# Refining a nanobody against scorpion venom protein 59.1

The target was venom protein 59.1 from Lychas mucronatus: EQECNCDKSCEPVKDCTFGTAMDKCGCCEVCAVGIGHFCGKFFNNAVCAEGLKCAKLGEGADGEALEICLRA

The starting binder was this nanobody: EVQLLESGGGEVQPGGSLRLSCAASGFISDDFIMSWYRQAPGKQREWVSVILTDGSTKYAESVKGRFTISRDNAKNTLYLQMSSLRAEDTAVYYCARINIWDTDPGYPSWGQGTLVTVKP

This is the structural model for those sequences.
């Protein structure tokens, strides 16, 4: 279960190779990750760059999702 | 259409080691992510390990520290070195190839699998 809470201040972003995106909750701007990179909850909540989606490609025995940015 | 053929499975005692191979009929580098999955009888297929286009690797927690994924791009062959094998590692192991530019991520190319049995 993940609960969105926009009460905390945002960390500044700079030098984002793949541009920026809003975090999962839409609270803060974060550096995006590019195609073929890990994303999602089990990879520091990384957000895919514009035009990409965080695709779930499987789960491990412990429920860890394998998620990777692929073309939307 | 790429063809993927796994080999190297067999019976092993607990604590033993095996090396699985996956021979591909096409490239496994550049735009392709390679991965190993496994499926035990009566269970859903589960992800085991992945190697990204840049060579970065990741492992499911259940195998971390015991399994090593690698590939030989010149031979179009993916490997899984398994050590410290346990009964719960018994499964059919599958090789998968994912094109990072594919707009349908639910369609990896799959091999036919190789059986690994860890004796009780």
């Amino acid at each position: 279960e993940q609960e969105c809470n926009c009460d905390k201040s945002c960390e500044p972003v700079k030098d984002c190779t793949f541009g920026t995106a809003m975090d999962k909750c839409g609270c803060c701007e974060v550096c995006a990750v590019g195609i073929g990179h890990f994303c999602g909850k089990f990879f520091n909540n990384a957000v895919c760059a514009e035009g990409l989606k965080c695709a779930k490609l499987g789960e491990g025995a412990d429920g860890e999702a394998l998620e990777i940015c692929l073309r939307a | 259409e790429v063809q993927l053929l796994e080999s190297g499975g067999g019976e092993v005692q607990p604590g033993g080691s095996l090396r699985l191979s996956c021979a591909a009929s096409g490239f496994i580098s550049d735009d392709f992510i390679m991965s190993w999955y496994r499926q035990a009888p009566g269970k859903q297929r589960e992800w085991v390990s992945v190697i990204l286009t840049d060579g970065s690797t990741k492992y499911a927690e259940s195998v971390k520290g015991r399994f090593t994924i690698s590939r030989d791009n010149a031979k179009n062959t993916l490997y899984l070195q398994m050590s410290s094998l346990r009964a719960e590692d018994t499964a059919v192991y599958y090789c998968a190839r994912i094109n990072i530019w594919d707009t349908d991520p639910g369609y990896p190319s799959w091999g036919q699998g190789t059986l690994v049995t860890v004796k009780p």

Let's begin with the site, numbering each chain sequentially rather than by an antibody scheme. The target offered hydrophobic side chains, including I35, F38, L57, L66, I68 and L70, along with the basic K53 and R71. The nanobody's CDR2 lay against F38, and its CDR3 reached I35, L70 and R71. Binder framework residues Y37 and W47 hydrogen-bonded to the target backbone at L57 and E59.

Every structure and binding change here was predicted by computation, not observed in an experiment. Each mutant was built on, and compared with, the best design so far, which I'll call the template.

## 1. T103→D/Y107→D

We start in CDR3, where T103 rested against target R71 and Y107 had no lasting target contact.

The mutant ranked slightly higher and became the template. D103 formed a salt bridge with R71, while D107 stayed unengaged. Charge pairing was a plausible reason, though the substitutions were not tested separately.

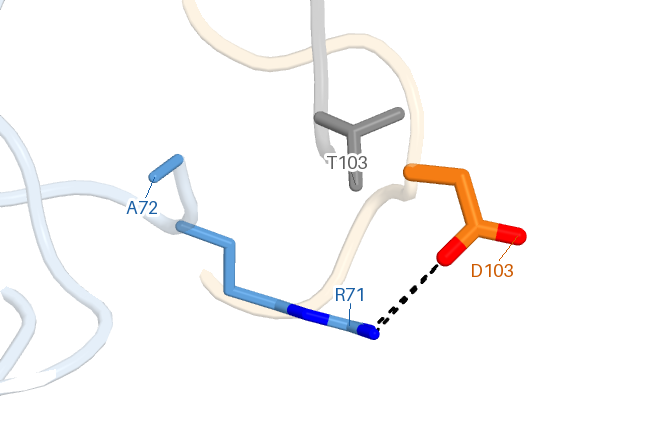
T103→D beside target R71 and A72, with the old side chain gray, the new one orange and target residues blue. Here and below, any dashes link polar atoms that lie close in one sampled model; a bond that most other predictions lack is treated as absent in the text.

## 2. L52→V/D102→E

L52 in CDR2 touched target F38, and D102 in CDR3 grazed target R71.

Predicted affinity hardly moved, so the template stayed. The smaller valine still reached F38, and E102 found no partner. Notice that the salt bridge from binder D103 disappeared without a net penalty, perhaps offset by new framework contacts.

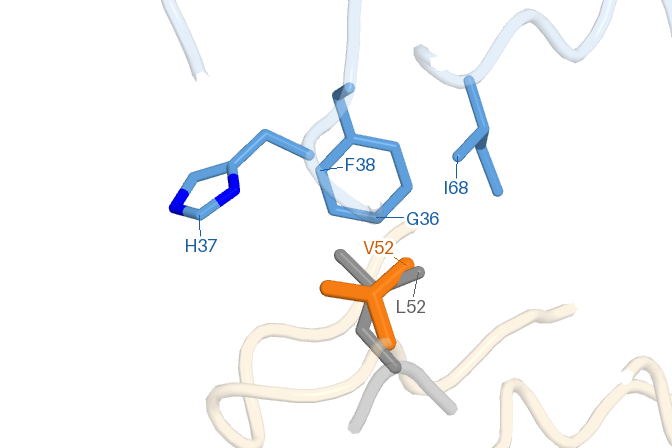
L52→V with target G36, H37, F38 and I68.

## 3. I33→V/T57→I

I33 in CDR1 leaned on target I68, while T57 in CDR2 made no consistent contact.

This pair ranked about level with the template and was set aside. V33 still met I68 and I57 remained idle, suggesting that a slightly smaller hydrophobic group could serve at position 33.

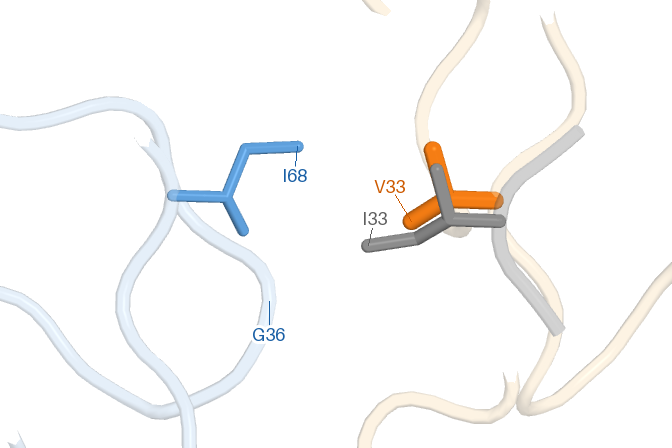
I33→V near target G36 and I68.

## 4. W101→F/D102→Y

Back in CDR3, W101 lay against target I35 and made a backbone hydrogen bond to target R71, which binder D102 only brushed.

The modelled interaction was essentially unchanged, and neither substitution was kept. F101 contacted I35 and R71, and Y102 reached target L70, but binder P105 lost its own contact with L70. This looked like an even trade.

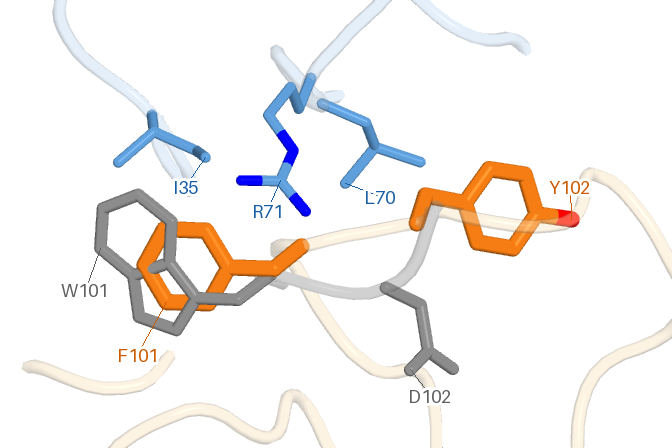
W101→F/D102→Y with target I35, L70 and R71.

## 5. I98→H/D103→E

In the same loop, I98 sat against target L57, and D103 held the salt bridge to target R71.

The result was a poorer predicted binder, which was dropped. H98 still touched L57, but E103 lost regular contact despite keeping the negative charge. A polar ring beside leucine, an acid too long for its position, or both could have been responsible.

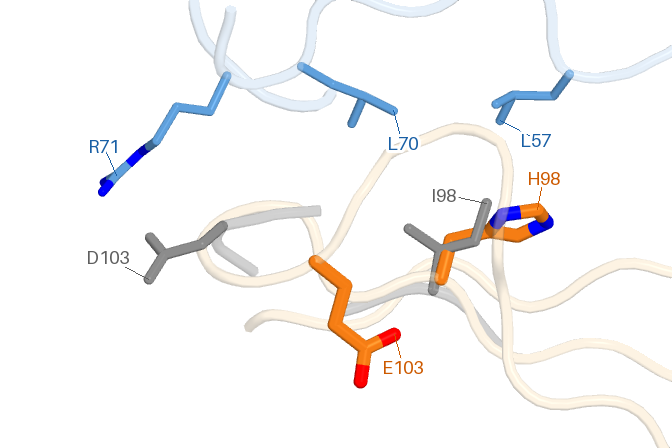
I98→H/D103→E with target L57, L70 and R71.

## 6. K58→G/I98→F

K58 in CDR2 lay along target F38 and F43, while I98 in CDR3 met target L57.

Predicted affinity was higher, and both substitutions entered the template. G58 barely reached F38, F98 kept the L57 contact, and binder framework residues W47 and E61 picked up target F42. Removing lysine may have let the framework settle against this aromatic patch, and phenylalanine may have suited L57. This mutant alone could not separate those effects.

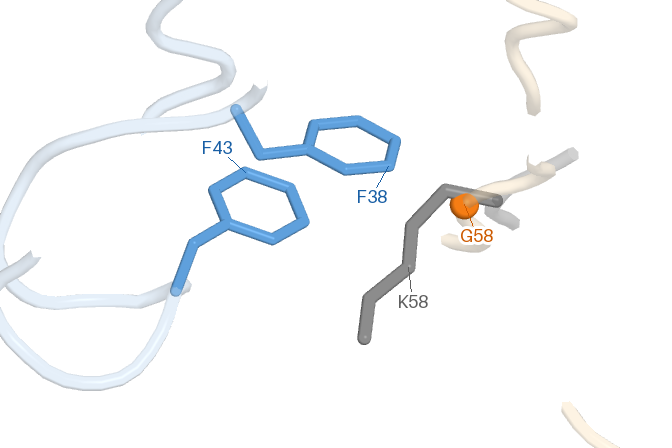
K58→G beside target F38 and F43.

## 7. W101→Y

In this template, W101 of CDR3 contacted target I35 and R71.

Tyrosine was expected neither to help nor to hurt, and tryptophan stayed. Y101 held on to I35 alone. Together with the earlier phenylalanine, this suggested that several aromatic rings could do the job.

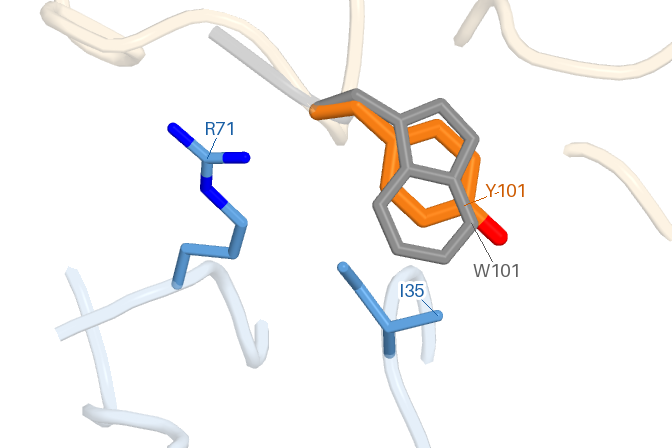
W101→Y with target I35 and R71.

## 8. P108→Q

P108, near the end of CDR3, had no stable contact with the target.

The modelled interaction got stronger, and Q108 was carried forward. Glutamine lay against target L57 and hydrogen-bonded to its backbone. Proline has no hydrogen-bond donor, so that bond was a likely contributor, although freeing the loop from proline's constraint may also have mattered.

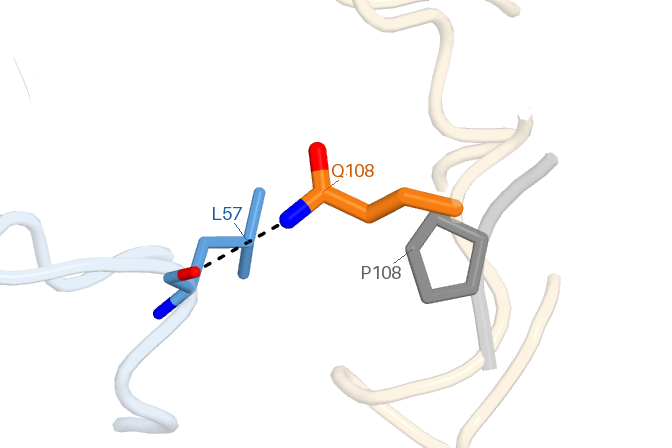
P108→Q beside target L57.

## 9. G58→K/D107→R

G58 in CDR2 only skimmed target F38, and D107 in CDR3 had no regular partner.

The mutant ranked lower, leaving the template in place. K58 contacted target F38 and F42, while R107 engaged nothing. Binder W47 lost target G58 and G60, so lysine may have displaced the framework, but the charge reversal at 107 could also have contributed.

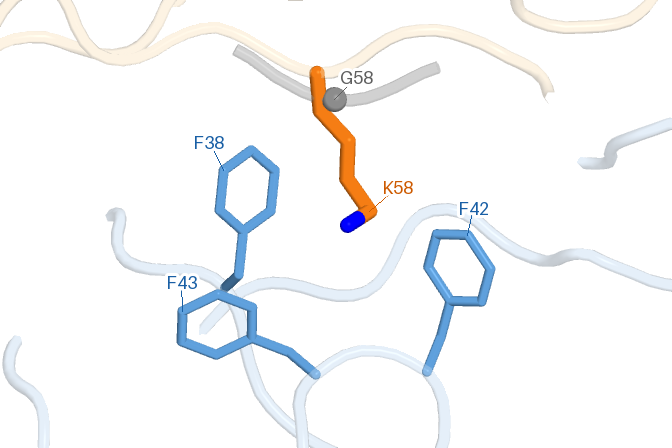
G58→K with target F38, F42 and F43.

## 10. G58→K

Now consider that CDR2 substitution by itself, again replacing the glycine at the edge of target F38.

Lysine alone was expected to hurt, so glycine remained. K58 reached target F38 and F43, but binder W47 lost target F42 and G58. This isolated a preference for glycine over lysine, probably because the long, charged side chain interfered with framework packing.

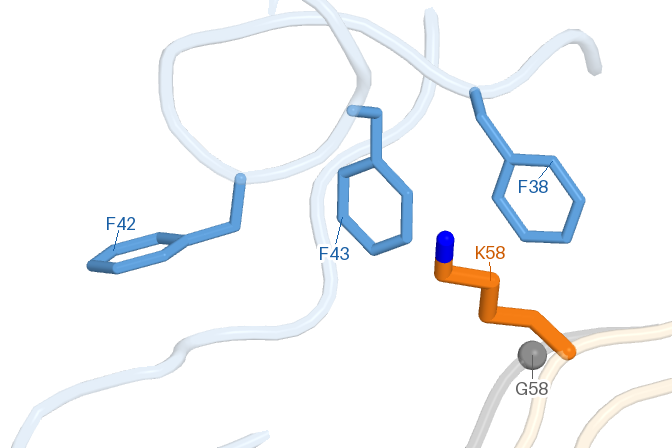
G58→K alone, with target F38, F42 and F43.

## 11. I33→S/D103→W

I33 in CDR1 touched target I68. D103 in CDR3 by now rested on target R71 and made a backbone hydrogen bond to target K53.

Predicted affinity was far lower, and the pair was discarded. S33 lost hold of the target, while W103 contacted A55, L57 and L70 instead of the basic residues. Those three were already the partners of binder P105. The cost may have come from lost hydrophobic packing at 33, crowding at 103, or both.

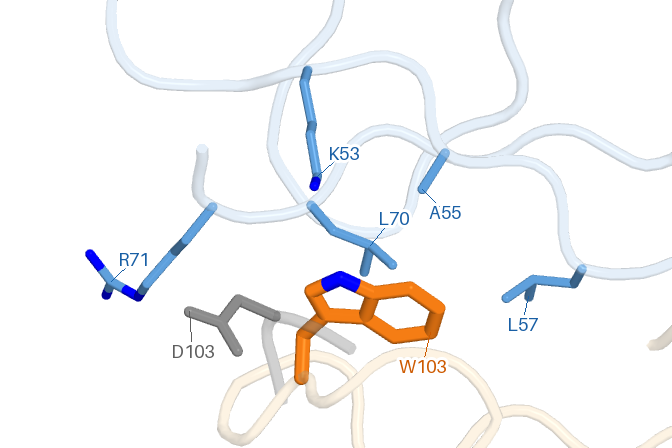
D103→W among target K53, A55, L57, L70 and R71.

## 12. P105→I

What about P105 itself? This CDR3 proline nestled against target A55, L57 and L70.

Isoleucine gave a slightly poorer predicted binder and was not retained. It reached only L57, and binder D103 lost its contacts with target K53 and R71. The proline ring probably helped shape the loop as well as covering the surface.

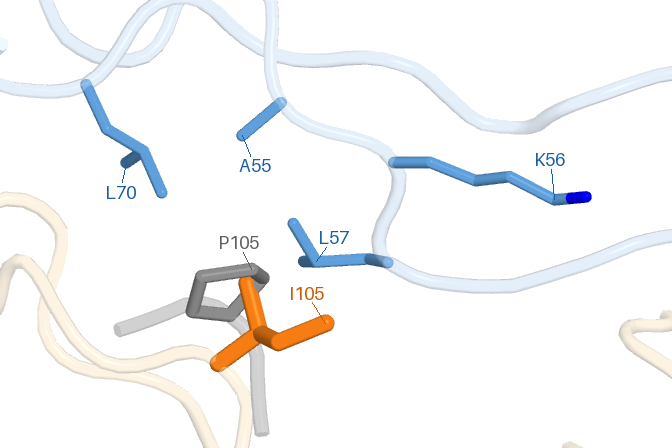
P105→I with target A55, K56, L57 and L70.

## 13. T57→I/F98→W

T57 in CDR2 made glancing contact with target F38, while F98 in CDR3 spanned target L57 and L70.

The modelled interaction got weaker, and the template stood. W98 added target I68, but binder W47 and E61 both lost target F42. Since T57→I had appeared in a neutral pair earlier, tryptophan's bulk was the likelier cause, though it was never isolated.

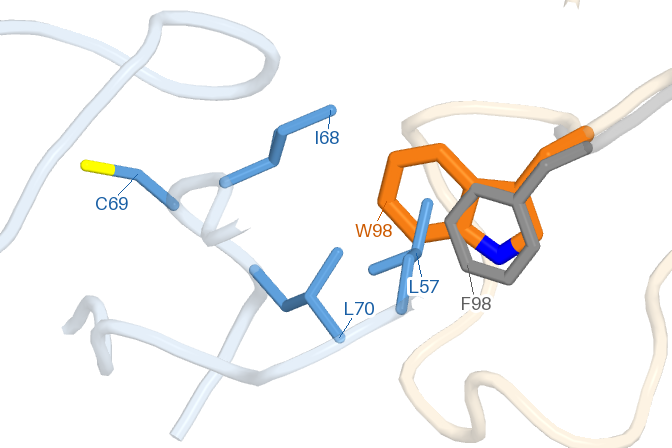
F98→W with target L57, I68, C69 and L70.

## 14. I100→N

I100 in CDR3 sat against target G36.

The mutant ranked far lower and was rejected. N100 merely grazed target L70, and binder I33, Y37 and W47 each lost a contact. A polar amide may have been a poor replacement for a hydrophobic support, although isoleucine's modest contact did not explain so large a drop.

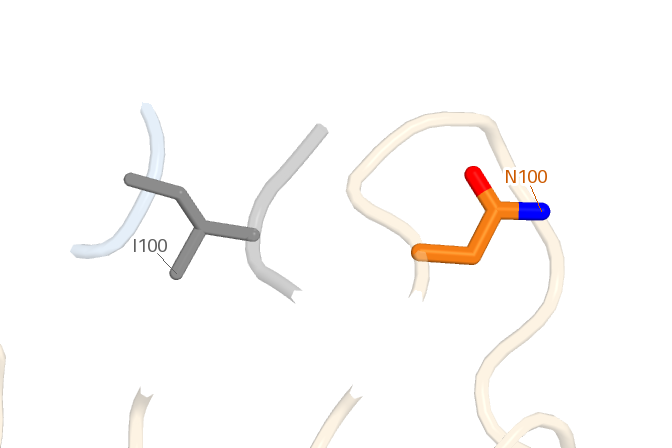
I100→N, with the old binder laid onto the new pose.

## What this target wants from a binder

The best design was mutant 8, carrying K58→G/I98→F/T103→D/Y107→D/P108→Q. It ranked far higher than the start, and its interface was predicted with confidence.

Here is its sequence: EVQLLESGGGEVQPGGSLRLSCAASGFISDDFIMSWYRQAPGKQREWVSVILTDGSTGYAESVKGRFTISRDNAKNTLYLQMSSLRAEDTAVYYCARFNIWDDDPGDQSWGQGTLVTVKP

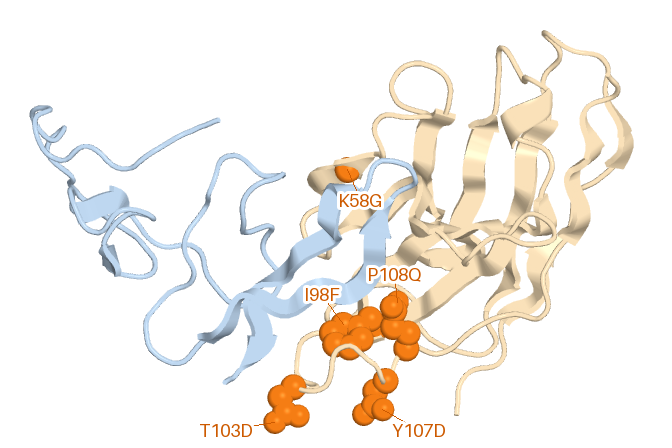
The final complex, with the target pale blue, the binder pale orange and side chains that differ from the start as orange spheres.

So what should you take away? The predictions favored hydrophobic packing supported by hydrogen bonds to the target backbone. Binder Y37, W47 and V50 carried much of that interface, though they were never varied. The clearest preferences were for glycine at 58 beside the target's phenylalanines, hydrophobic isoleucine at 100, and glutamine at 108 to bond with target L57. Proline at 105 had a slight edge.

Paired substitutions pointed less firmly to an aliphatic side chain at binder position 33, phenylalanine at 98 and aspartate at 103, near target R71. Position 101 tolerated each aromatic tried.

The predictions argued against lysine at 58 and asparagine at 100 and, more tentatively, against serine at 33, histidine or tryptophan at 98, and glutamate or tryptophan at 103. They did not reliably reward a larger side chain for touching more of the target, so check what the rest of the interface gives up in return.